A binder for this site on an RCK C-terminal domain-containing protein has to solve a mixed chemical problem. The surface combines hydrophobic side chains, which favor burial, with charged groups and loop backbone, which need polar partners if water is displaced.

Target sequence: MKLFQRKILVQAFQLPLWGQSADEIPPQWLVRRLQSGDLEVNRLGGLTMATPFGVQSCAAGDIVLLTDDDTIQFAKPEDLAKFEVVTGDQLLKAA

Starting nanobody (VHH) sequence: EVQLVESGGGLVRAGGSLRLSCAASLRTSDLTILFMGWFRQDPGKEREFVAAISADDDSTSYPDSVKGRFTISKDNARNAVYLQMNNLKPEDTAVYYCAVKVFDRVRLAFKTYWGQGTQVTVSS

In silico complex, binder last:
């Protein structure tokens, strides 16, 4: 049996928690989906999203991910440690 | 478009108690209040988080420095938040700021609004 591994690049935005004092402007890929209504901010500071399999939601402080196929996923903040942070220089070299 | 009014600060001896109050006035329906809470600041230092409560449920958060001594509560009908501070210590001396974190539905951004602050002084 042969095993194969594929790395994908994701963009991430953490929904604000209390304790962060600065204003936070979402990235444009998130703004577009908030404008269209594909994502909605709920009253607990999380997001809701309709999918073909039902409504998905996340909480304040959770991570919103944009994958390389233009798909939105939600992750817990503790799962972010499983990712490598990529710099602009690394982006130019990576494929 | 949010106005915050704090009250309840003052001078108290160590071991004493104070109750801070903050009322929020919203002038538009375009803002969703997500969290309300309190920060404090010594002169020349950055603001320190003290307590927060979710606007929609009773979830609260405190740093270890005040946990067990301070209690935050809310009155959603008045958009008000309260901070009960017990067993006060001289190191709790600071200007206390009410804060509200919102989502602005027009600008599609998360914003924090601040009160003017109320002085709390704890003498030994």
């Amino acid at each position: 049996m042969k095993l194969f591994q594929r790395k994908i690049l994701v963009q991430a935005f953490q929904l604000p928690l209390w304790g962060q004092s600065a204003d936070e402007i979402p990235p444009q890929w998130l703004v577009r989906r908030l404008q269209s209504g594909d994502l909605e901010v709920n009253r607990l500071g999380g997001l809701t999203m309709a999918t073909p399999f039902g409504v998905q939601s996340c909480a304040a402080g959770d991570i919103v991910l944009l994958t390389d196929d233009d798909t939105i996923q939600f992750a817990k903040p503790e799962d972010l440690a499983k990712f490598e942070v990529v710099t602009g220089d690394q982006l130019l070299k990576a494929a | 478009e949010v106005q915050l009014v704090e009250s309840g600060g003052g001078l108290v001896r160590a071991g004493g108690s104070l109750r801070l109050s903050c009322a929020a006035s919203l002038r538009t329906s375009d803002l969703t209040i997500l969290f309300m809470g309190w920060f404090r600041q010594d002169p020349g230092k950055e603001r320190e988080f003290v307590a927060a409560i979710s606007a929609d449920d009773d979830s609260t958060s405190y740093p270890d420095s005040v946990k067990g001594r301070f209690t935050i509560s809310k009155d959603n009908a008045r958009n008000a938040v309260y901070l009960q501070m017990n067993n006060l210590k001289p190191e709790d001396t600071a200007v206390y700021y009410c804060a509200v974190k919102v989502f602005d539905r027009v600008r599609l951004a998360f914003k924090t609004y601040w009160g003017q602050g109320t002085q709390v002084t704890v003498s030994s």

Numbering is sequential along each chain, not an antibody scheme. Residues belong to the nanobody unless marked as the target's. All structures and binding outcomes here come from computation, not measurement. Each candidate is built from, and compared with, the incumbent, the best design so far.

## Candidate 1

Ala55Asp and Asp56Pro alter CDR2, and Lys111Asp alters CDR3. Ala55 has no stable contact, Asp56 touches target Leu44 and forms a salt bridge with target Arg43, and Lys111 lies against target Asp23. The candidate ranks far worse and cannot be placed reliably. Removing a salt bridge and putting like charges together are plausible causes.

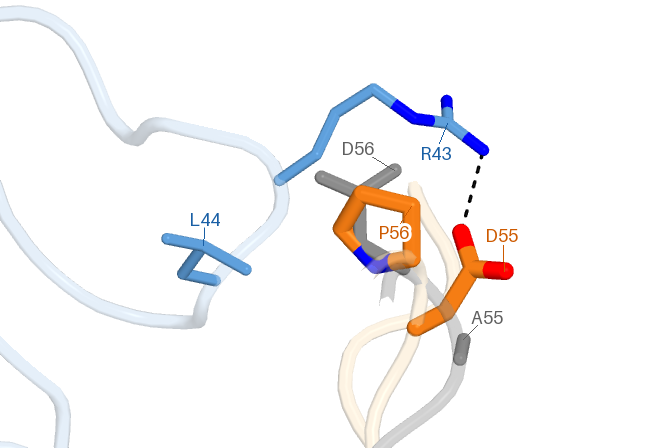
Asp56Pro and Ala55Asp near target Arg43 and Leu44, with old side chains gray, new ones orange and target residues blue. Only one of the repeated predictions is pictured each time, with dashes for its possible hydrogen bonds; the discussion ignores those that don't recur across predictions.

## Candidate 2

Phe35Met changes a CDR1 ring that rests on target Trp18 and Ala60. In CDR3, Lys101Ile replaces a residue touching target Pro16, Trp18 and the Gln20 backbone, and Phe103Leu replaces a contact with target Val41. The set is computed to be strongly unfavorable. No dependable pose emerges, so the responsible change is unknown.

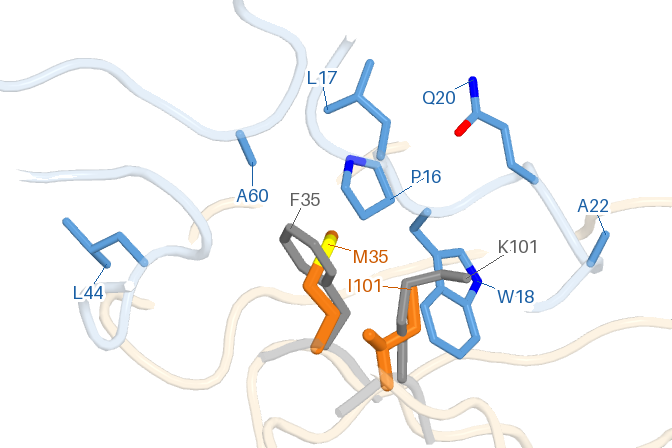
Phe35Met and Lys101Ile, laid onto the earlier design's pose, near target Pro16, Trp18 and Gln20.

## Candidate 3

Leu108Ile, Ala109Leu and Phe110Trp are consecutive in CDR3. Leu108 touches target Gln35, Ala109 only grazes the target, and Phe110 sits among target Leu15, Pro16, Pro26 and Val41. The candidate is superior by the score and becomes the incumbent.

Ile108 extends its contacts to Val31 and Leu34 of the target helix, and Leu109 meets target Ile25. Trp110 gives up target Val41, adds target Phe13 and Glu24, and keeps a backbone hydrogen bond with the latter. Fuller coverage of this hydrophobic patch probably explains the gain.

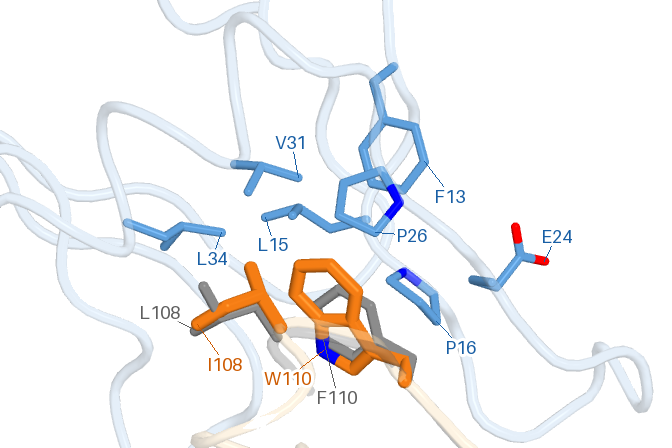
Phe110Trp and Leu108Ile beside target Phe13, Pro26, Val31 and Leu34.

## Candidate 4

Phe35Met is combined with Leu109His and Thr112Val, at CDR3 positions that touch target Ile25 and Asp23, respectively. Binding is predicted to weaken. Met35 keeps target Trp18 but loses target Ala60, while Val112 retains the backbone hydrogen bond to target Asp23. His109 still touches target Ile25, although its polar ring may suit that side chain less well.

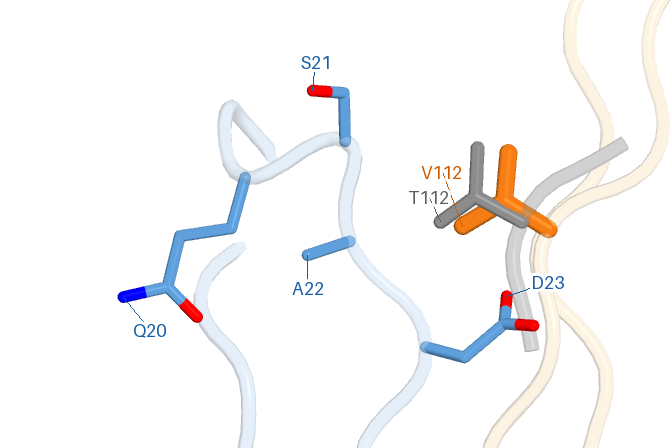
Thr112Val near target Ser21 and Asp23.

## Candidate 5

Phe35Gln replaces the ring on target Trp18 and Ala60. In CDR2, Ser54Ile changes a residue that skims target Arg43 and Leu44, and Asp58Ser one with no lasting contact. This candidate ranks better, and all three substitutions are carried forward.

Gln35 hydrogen-bonds to the backbone of target Pro16 and Trp18, and Ile54 rests on target Leu44. Lys101 trades its bond to target Gln20 for a salt bridge with target Glu24, which also gains a hydrogen bond from Thr112, while Lys111 leaves target Asp23. The amide at position 35 plausibly helps by satisfying backbone groups that a phenyl ring cannot.

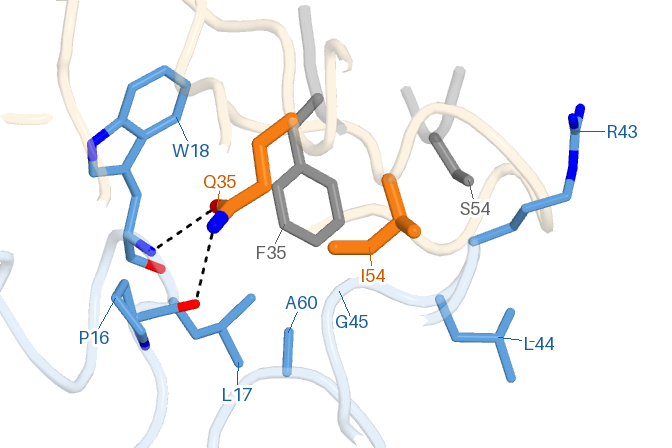
Phe35Gln and Ser54Ile near target Pro16, Trp18 and Leu44.

## Candidate 6

Asp56Asn neutralizes the partner of target Arg43, while Ile108Gln and Leu109Phe change the contacts with the target helix and target Ile25. The result is inferior by the score. Asn56 cannot form the salt bridge, Gln108 retains only target Leu34, and Phe109 finds no consistent partner. Trp110 also loses its backbone bond to target Glu24, so both polar and hydrophobic losses may contribute.

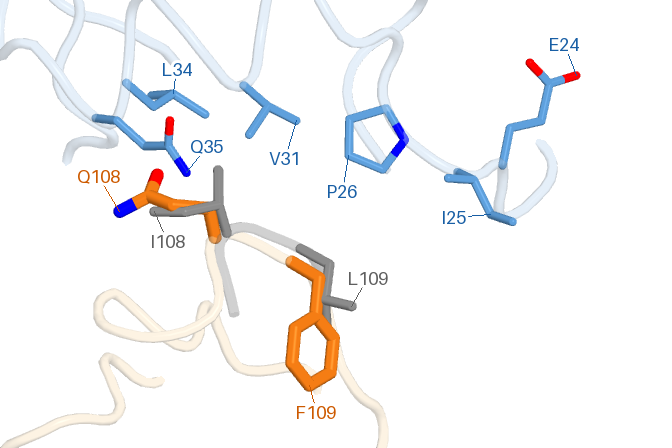
Ile108Gln and Leu109Phe near target Ile25, Val31 and Leu34.

## Candidate 7

Ser61Gly removes a marginal CDR2 contact with target Trp18, Lys101Arg changes the partner of target Glu24, and Leu109Phe replaces the residue on target Ile25. Together they are predicted to weaken binding greatly. Arg101 preserves the lysine's contacts, but Gly61 and Phe109 make none that persist. Trp110 again loses its backbone bond, suggesting that phenylalanine at 109 disturbs the loop.

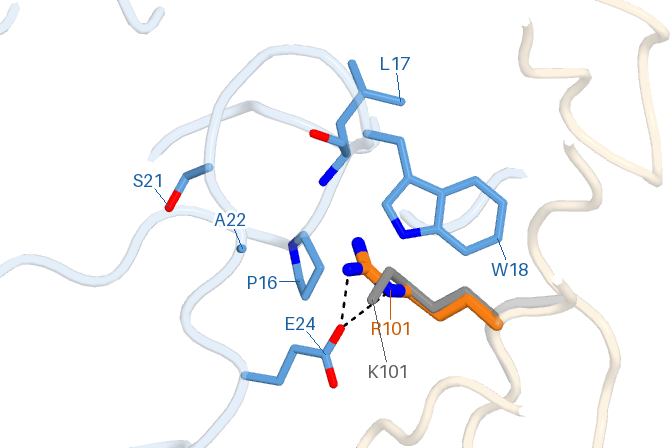
Lys101Arg near target Pro16, Trp18 and Glu24.

## Candidate 8

Ala99Gly, Val100Leu and Phe103Asn all lie in CDR3. Ala99 contacts target Trp18, Val100 brushes it, and Phe103 covers target Leu34 and Val41. The candidate ranks much worse. Gly99 scarcely reaches the tryptophan, Asn103 keeps only the valine, and Lys101 and Thr112 lose side-chain bonds to target Glu24. Reduced packing may loosen the whole loop.

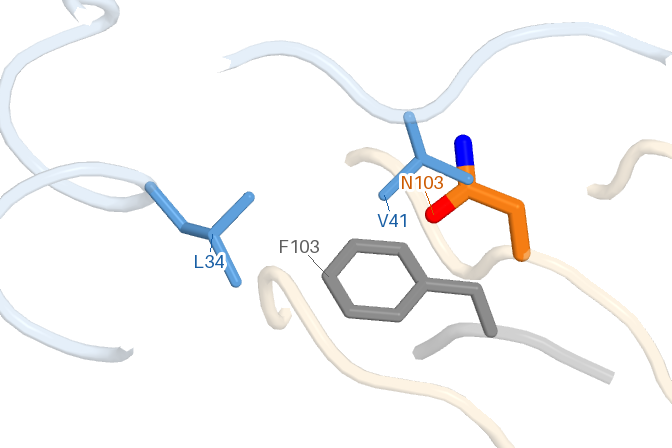
Phe103Asn beside target Leu34 and Val41.

## Candidate 9

Thr32Arg and Leu34His alter CDR1, where Thr32 has no stable contact and Leu34 touches target Val41 and Gly45. Val100Ile changes a residue at the edge of target Trp18. The combination is computed to be favorable and becomes the incumbent.

Arg32 hydrogen-bonds to the backbone of target Val41 and Asn42. His34 touches target Pro16 and bonds to the backbone of target Gly45. Ile100 remains peripheral, and Ile54 moves from target Leu44 to target Ala60. The new backbone bonds are the likeliest source of the gain.

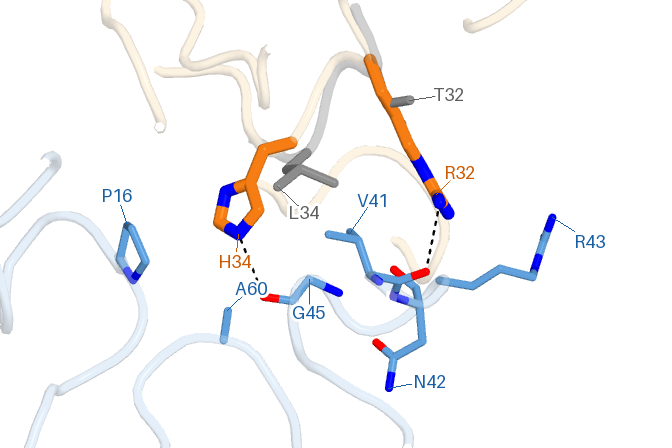
Leu34His and Thr32Arg near target Pro16, Val41, Asn42 and Gly45.

## Candidate 10

His34Leu and Gln35Arg replace residues bonded to the target backbone, and Lys101Gln removes the charge facing target Glu24. The outcome is far inferior by the score. Leu34 makes only glancing contacts, Arg35 bonds to the backbone of target Leu44 instead, and Gln101 keeps only target Trp18. The new bond apparently cannot offset those lost.

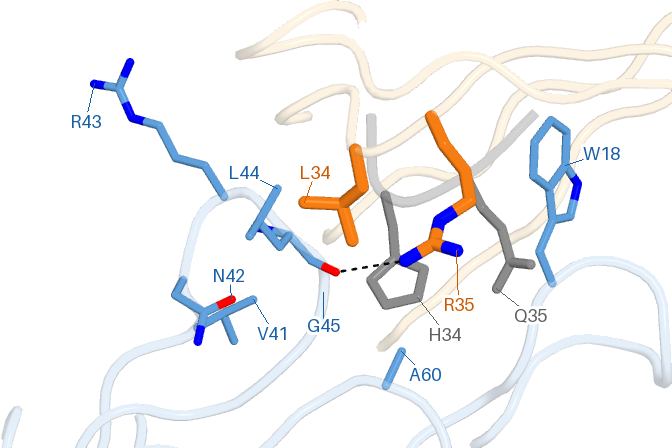
Gln35Arg and His34Leu near target Trp18, Leu44 and Gly45.

## Candidate 11

His34Ala, Asp57Gly and Ile108Gly shorten side chains that touch, respectively, target Pro16 and Gly45, target Leu44, and the target helix. A large weakening of binding is predicted. All three positions lose most or all contact, and the Lys101 salt bridge disappears. The smaller residues probably leave the interface underfilled.

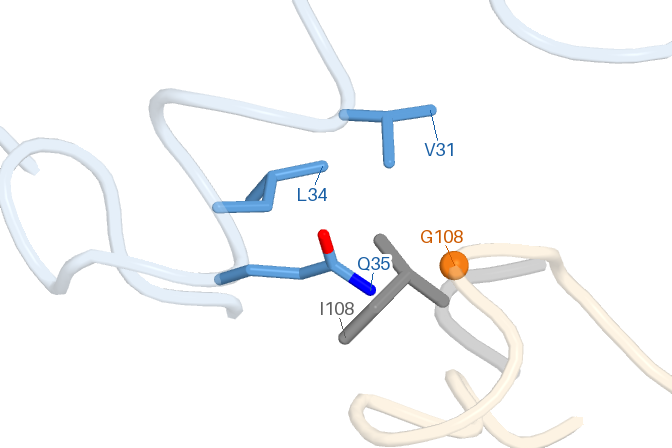
Ile108Gly opposite target Val31, Leu34 and Gln35.

## Candidate 12

Phe103Gly, Ile108Lys and Leu109Pro replace the CDR3 residues covering target Val41, the target helix and target Ile25. The candidate ranks far worse, with no trustworthy pose. Losing a ring, placing charge against a hydrophobic surface and constraining the backbone could each contribute.

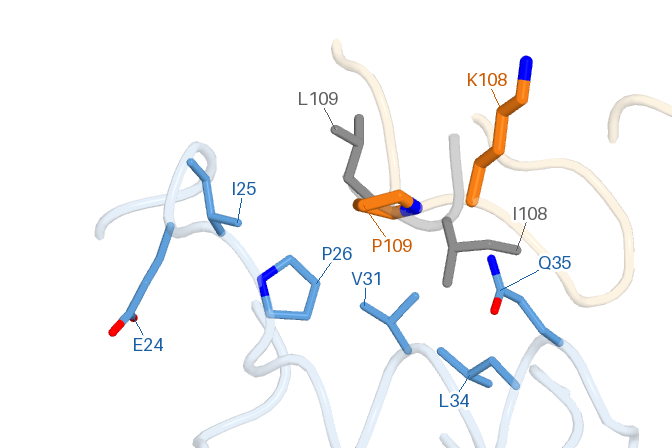
Ile108Lys and Leu109Pro near target Ile25, Val31 and Leu34.

## Candidate 13

Ile54Ser, Ile108Met and Leu109Ala change the contacts with target Ala60, the target helix and target Ile25. This set is computed to be highly unfavorable. Met108 reaches the same helix residues, but Ser54 hardly touches the target and Ala109 lets go. Lost hydrophobic packing at 54 and 109 is a reasonable explanation.

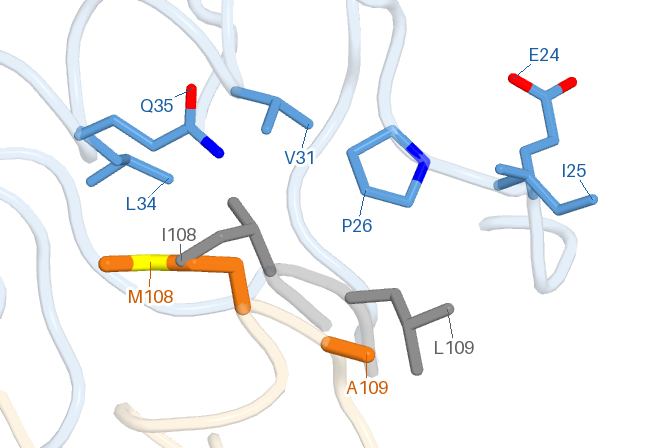
Ile108Met and Leu109Ala near target Ile25, Val31 and Leu34.

## Candidate 14

Arg32Ile replaces the donor to the backbone of target Val41 and Asn42. It comes with Ile100Val, at the edge of target Trp18, and Thr112Asn, where threonine bonds to target Glu24. The candidate is inferior by the score. Ile32 makes no lasting contact, His34 loses its backbone bond, and Asn112 bonds to target Asp23 instead. The weakened CDR1 network probably contributes.

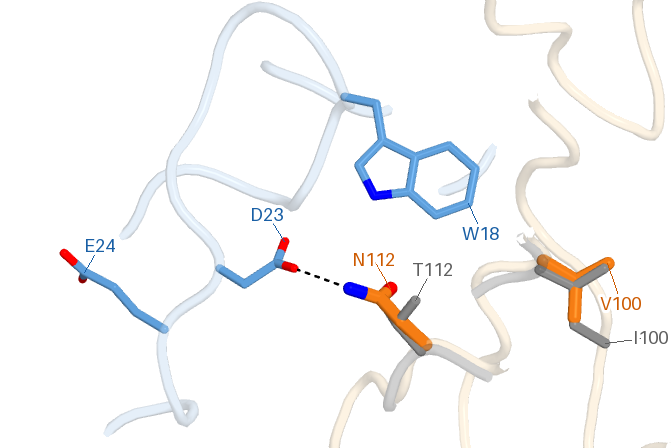
Thr112Asn and Ile100Val near target Trp18, Asp23 and Glu24.

## Candidate 15

Ile108Trp and Leu109Tyr enlarge the residues on the target helix and target Ile25, and Thr112Val removes a hydroxyl near target Glu24. Binding is predicted to weaken substantially. Trp108 misses target Val31, Tyr109 moves to target Pro26, and Val112 makes no hydrogen bond to the target. The rings seem to fit less well than the branched side chains.

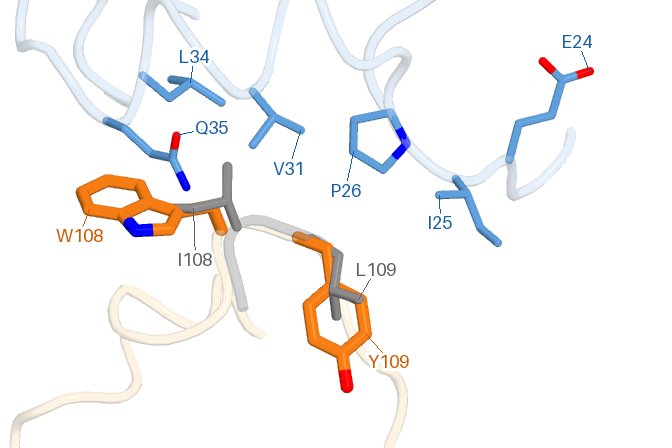
Ile108Trp and Leu109Tyr near target Ile25, Pro26 and Val31.

## Candidate 16

His34Leu and Gln35Tyr change the residues bonded to the backbone of target Gly45, Pro16 and Trp18, and Ile108Met changes the helix contact. The candidate ranks much worse. The pose shifts, Leu34 makes no hydrogen bond, and Tyr35 bonds to the backbone of target Leu17. Met108 keeps its partners, so the contacts point mainly to CDR1.

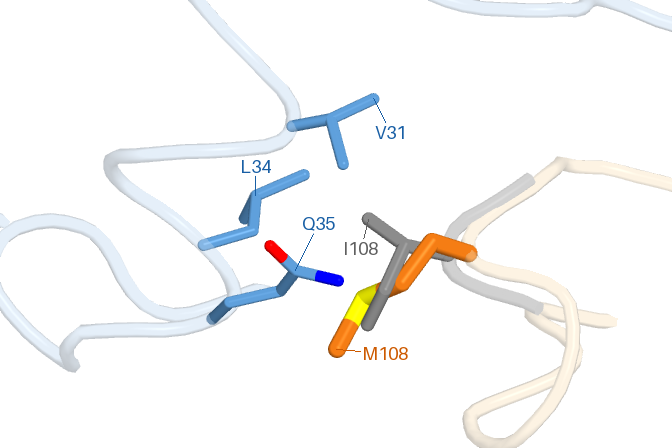
Ile108Met beside target Val31, Leu34 and Gln35.

## Candidate 17

Ile100Val trims a residue bordering target Trp18, while Lys101Gln and Thr112Asn replace partners of target Glu24. The set is computed to be unfavorable. Gln101 cannot make the salt bridge, Asn112 turns to target Asp23, and Trp110 loses its backbone bond. Detachment from target Glu24 is the probable cost.

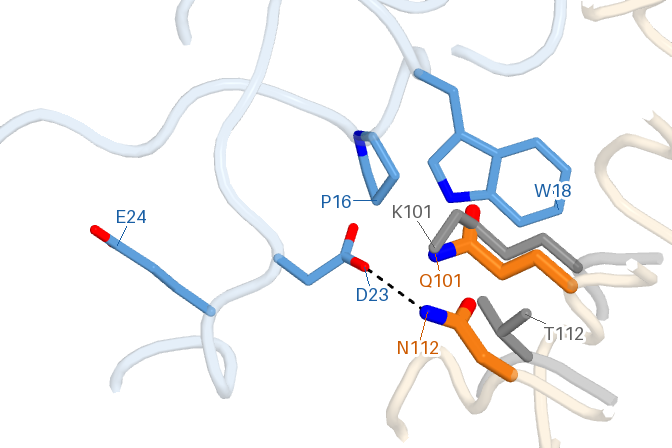
Lys101Gln and Thr112Asn near target Trp18, Asp23 and Glu24.

## What the predictions favor

The best design is candidate 9, which retains the substitutions of candidates 3 and 5. It ranks far better than the start and has a confidently predicted interface.

Final sequence: EVQLVESGGGLVRAGGSLRLSCAASLRTSDLRIHQMGWFRQDPGKEREFVAAIIADDSSTSYPDSVKGRFTISKDNARNAVYLQMNNLKPEDTAVYYCAIKVFDRVRILWKTYWGQGTQVTVSS

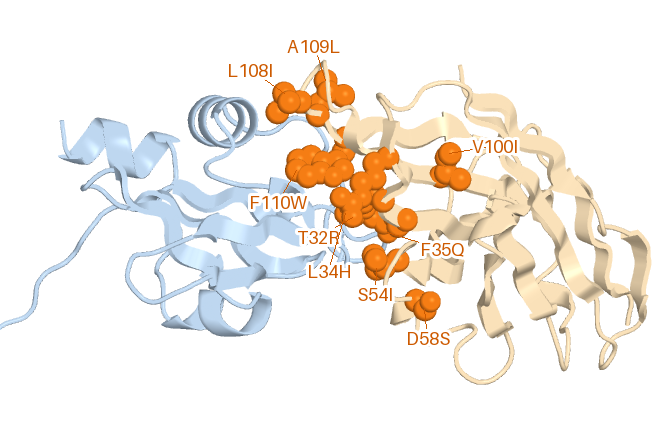
The final complex, with the target pale blue, the binder pale orange and side chains differing from the start as orange spheres.

Every candidate changes several positions, so individual preferences are inferences. The predictions favor enclosing target Trp18 with framework Phe39 and Phe49, small Ala52 and Ala99, and Gln35, Lys101 and Thr112. In CDR1, they favor polar side chains that reach the target backbone: Arg32, His34 and Gln35.

The target's hydrophobic patch suits aromatic residues at 103 and 110 and branched aliphatic ones at 108 and 109. Target Glu24 is best served by Lys101, Thr112 and the Trp110 backbone. In CDR2, the favored design keeps Ile54 on target Ala60, Asp56 by target Arg43 and Asp57 on target Leu44.

The changes to avoid are those recurring in lower-ranked candidates: truncating packing side chains, putting rings or polar groups at 108 and 109, and removing the hydrogen-bond partners of the target backbone and target Glu24.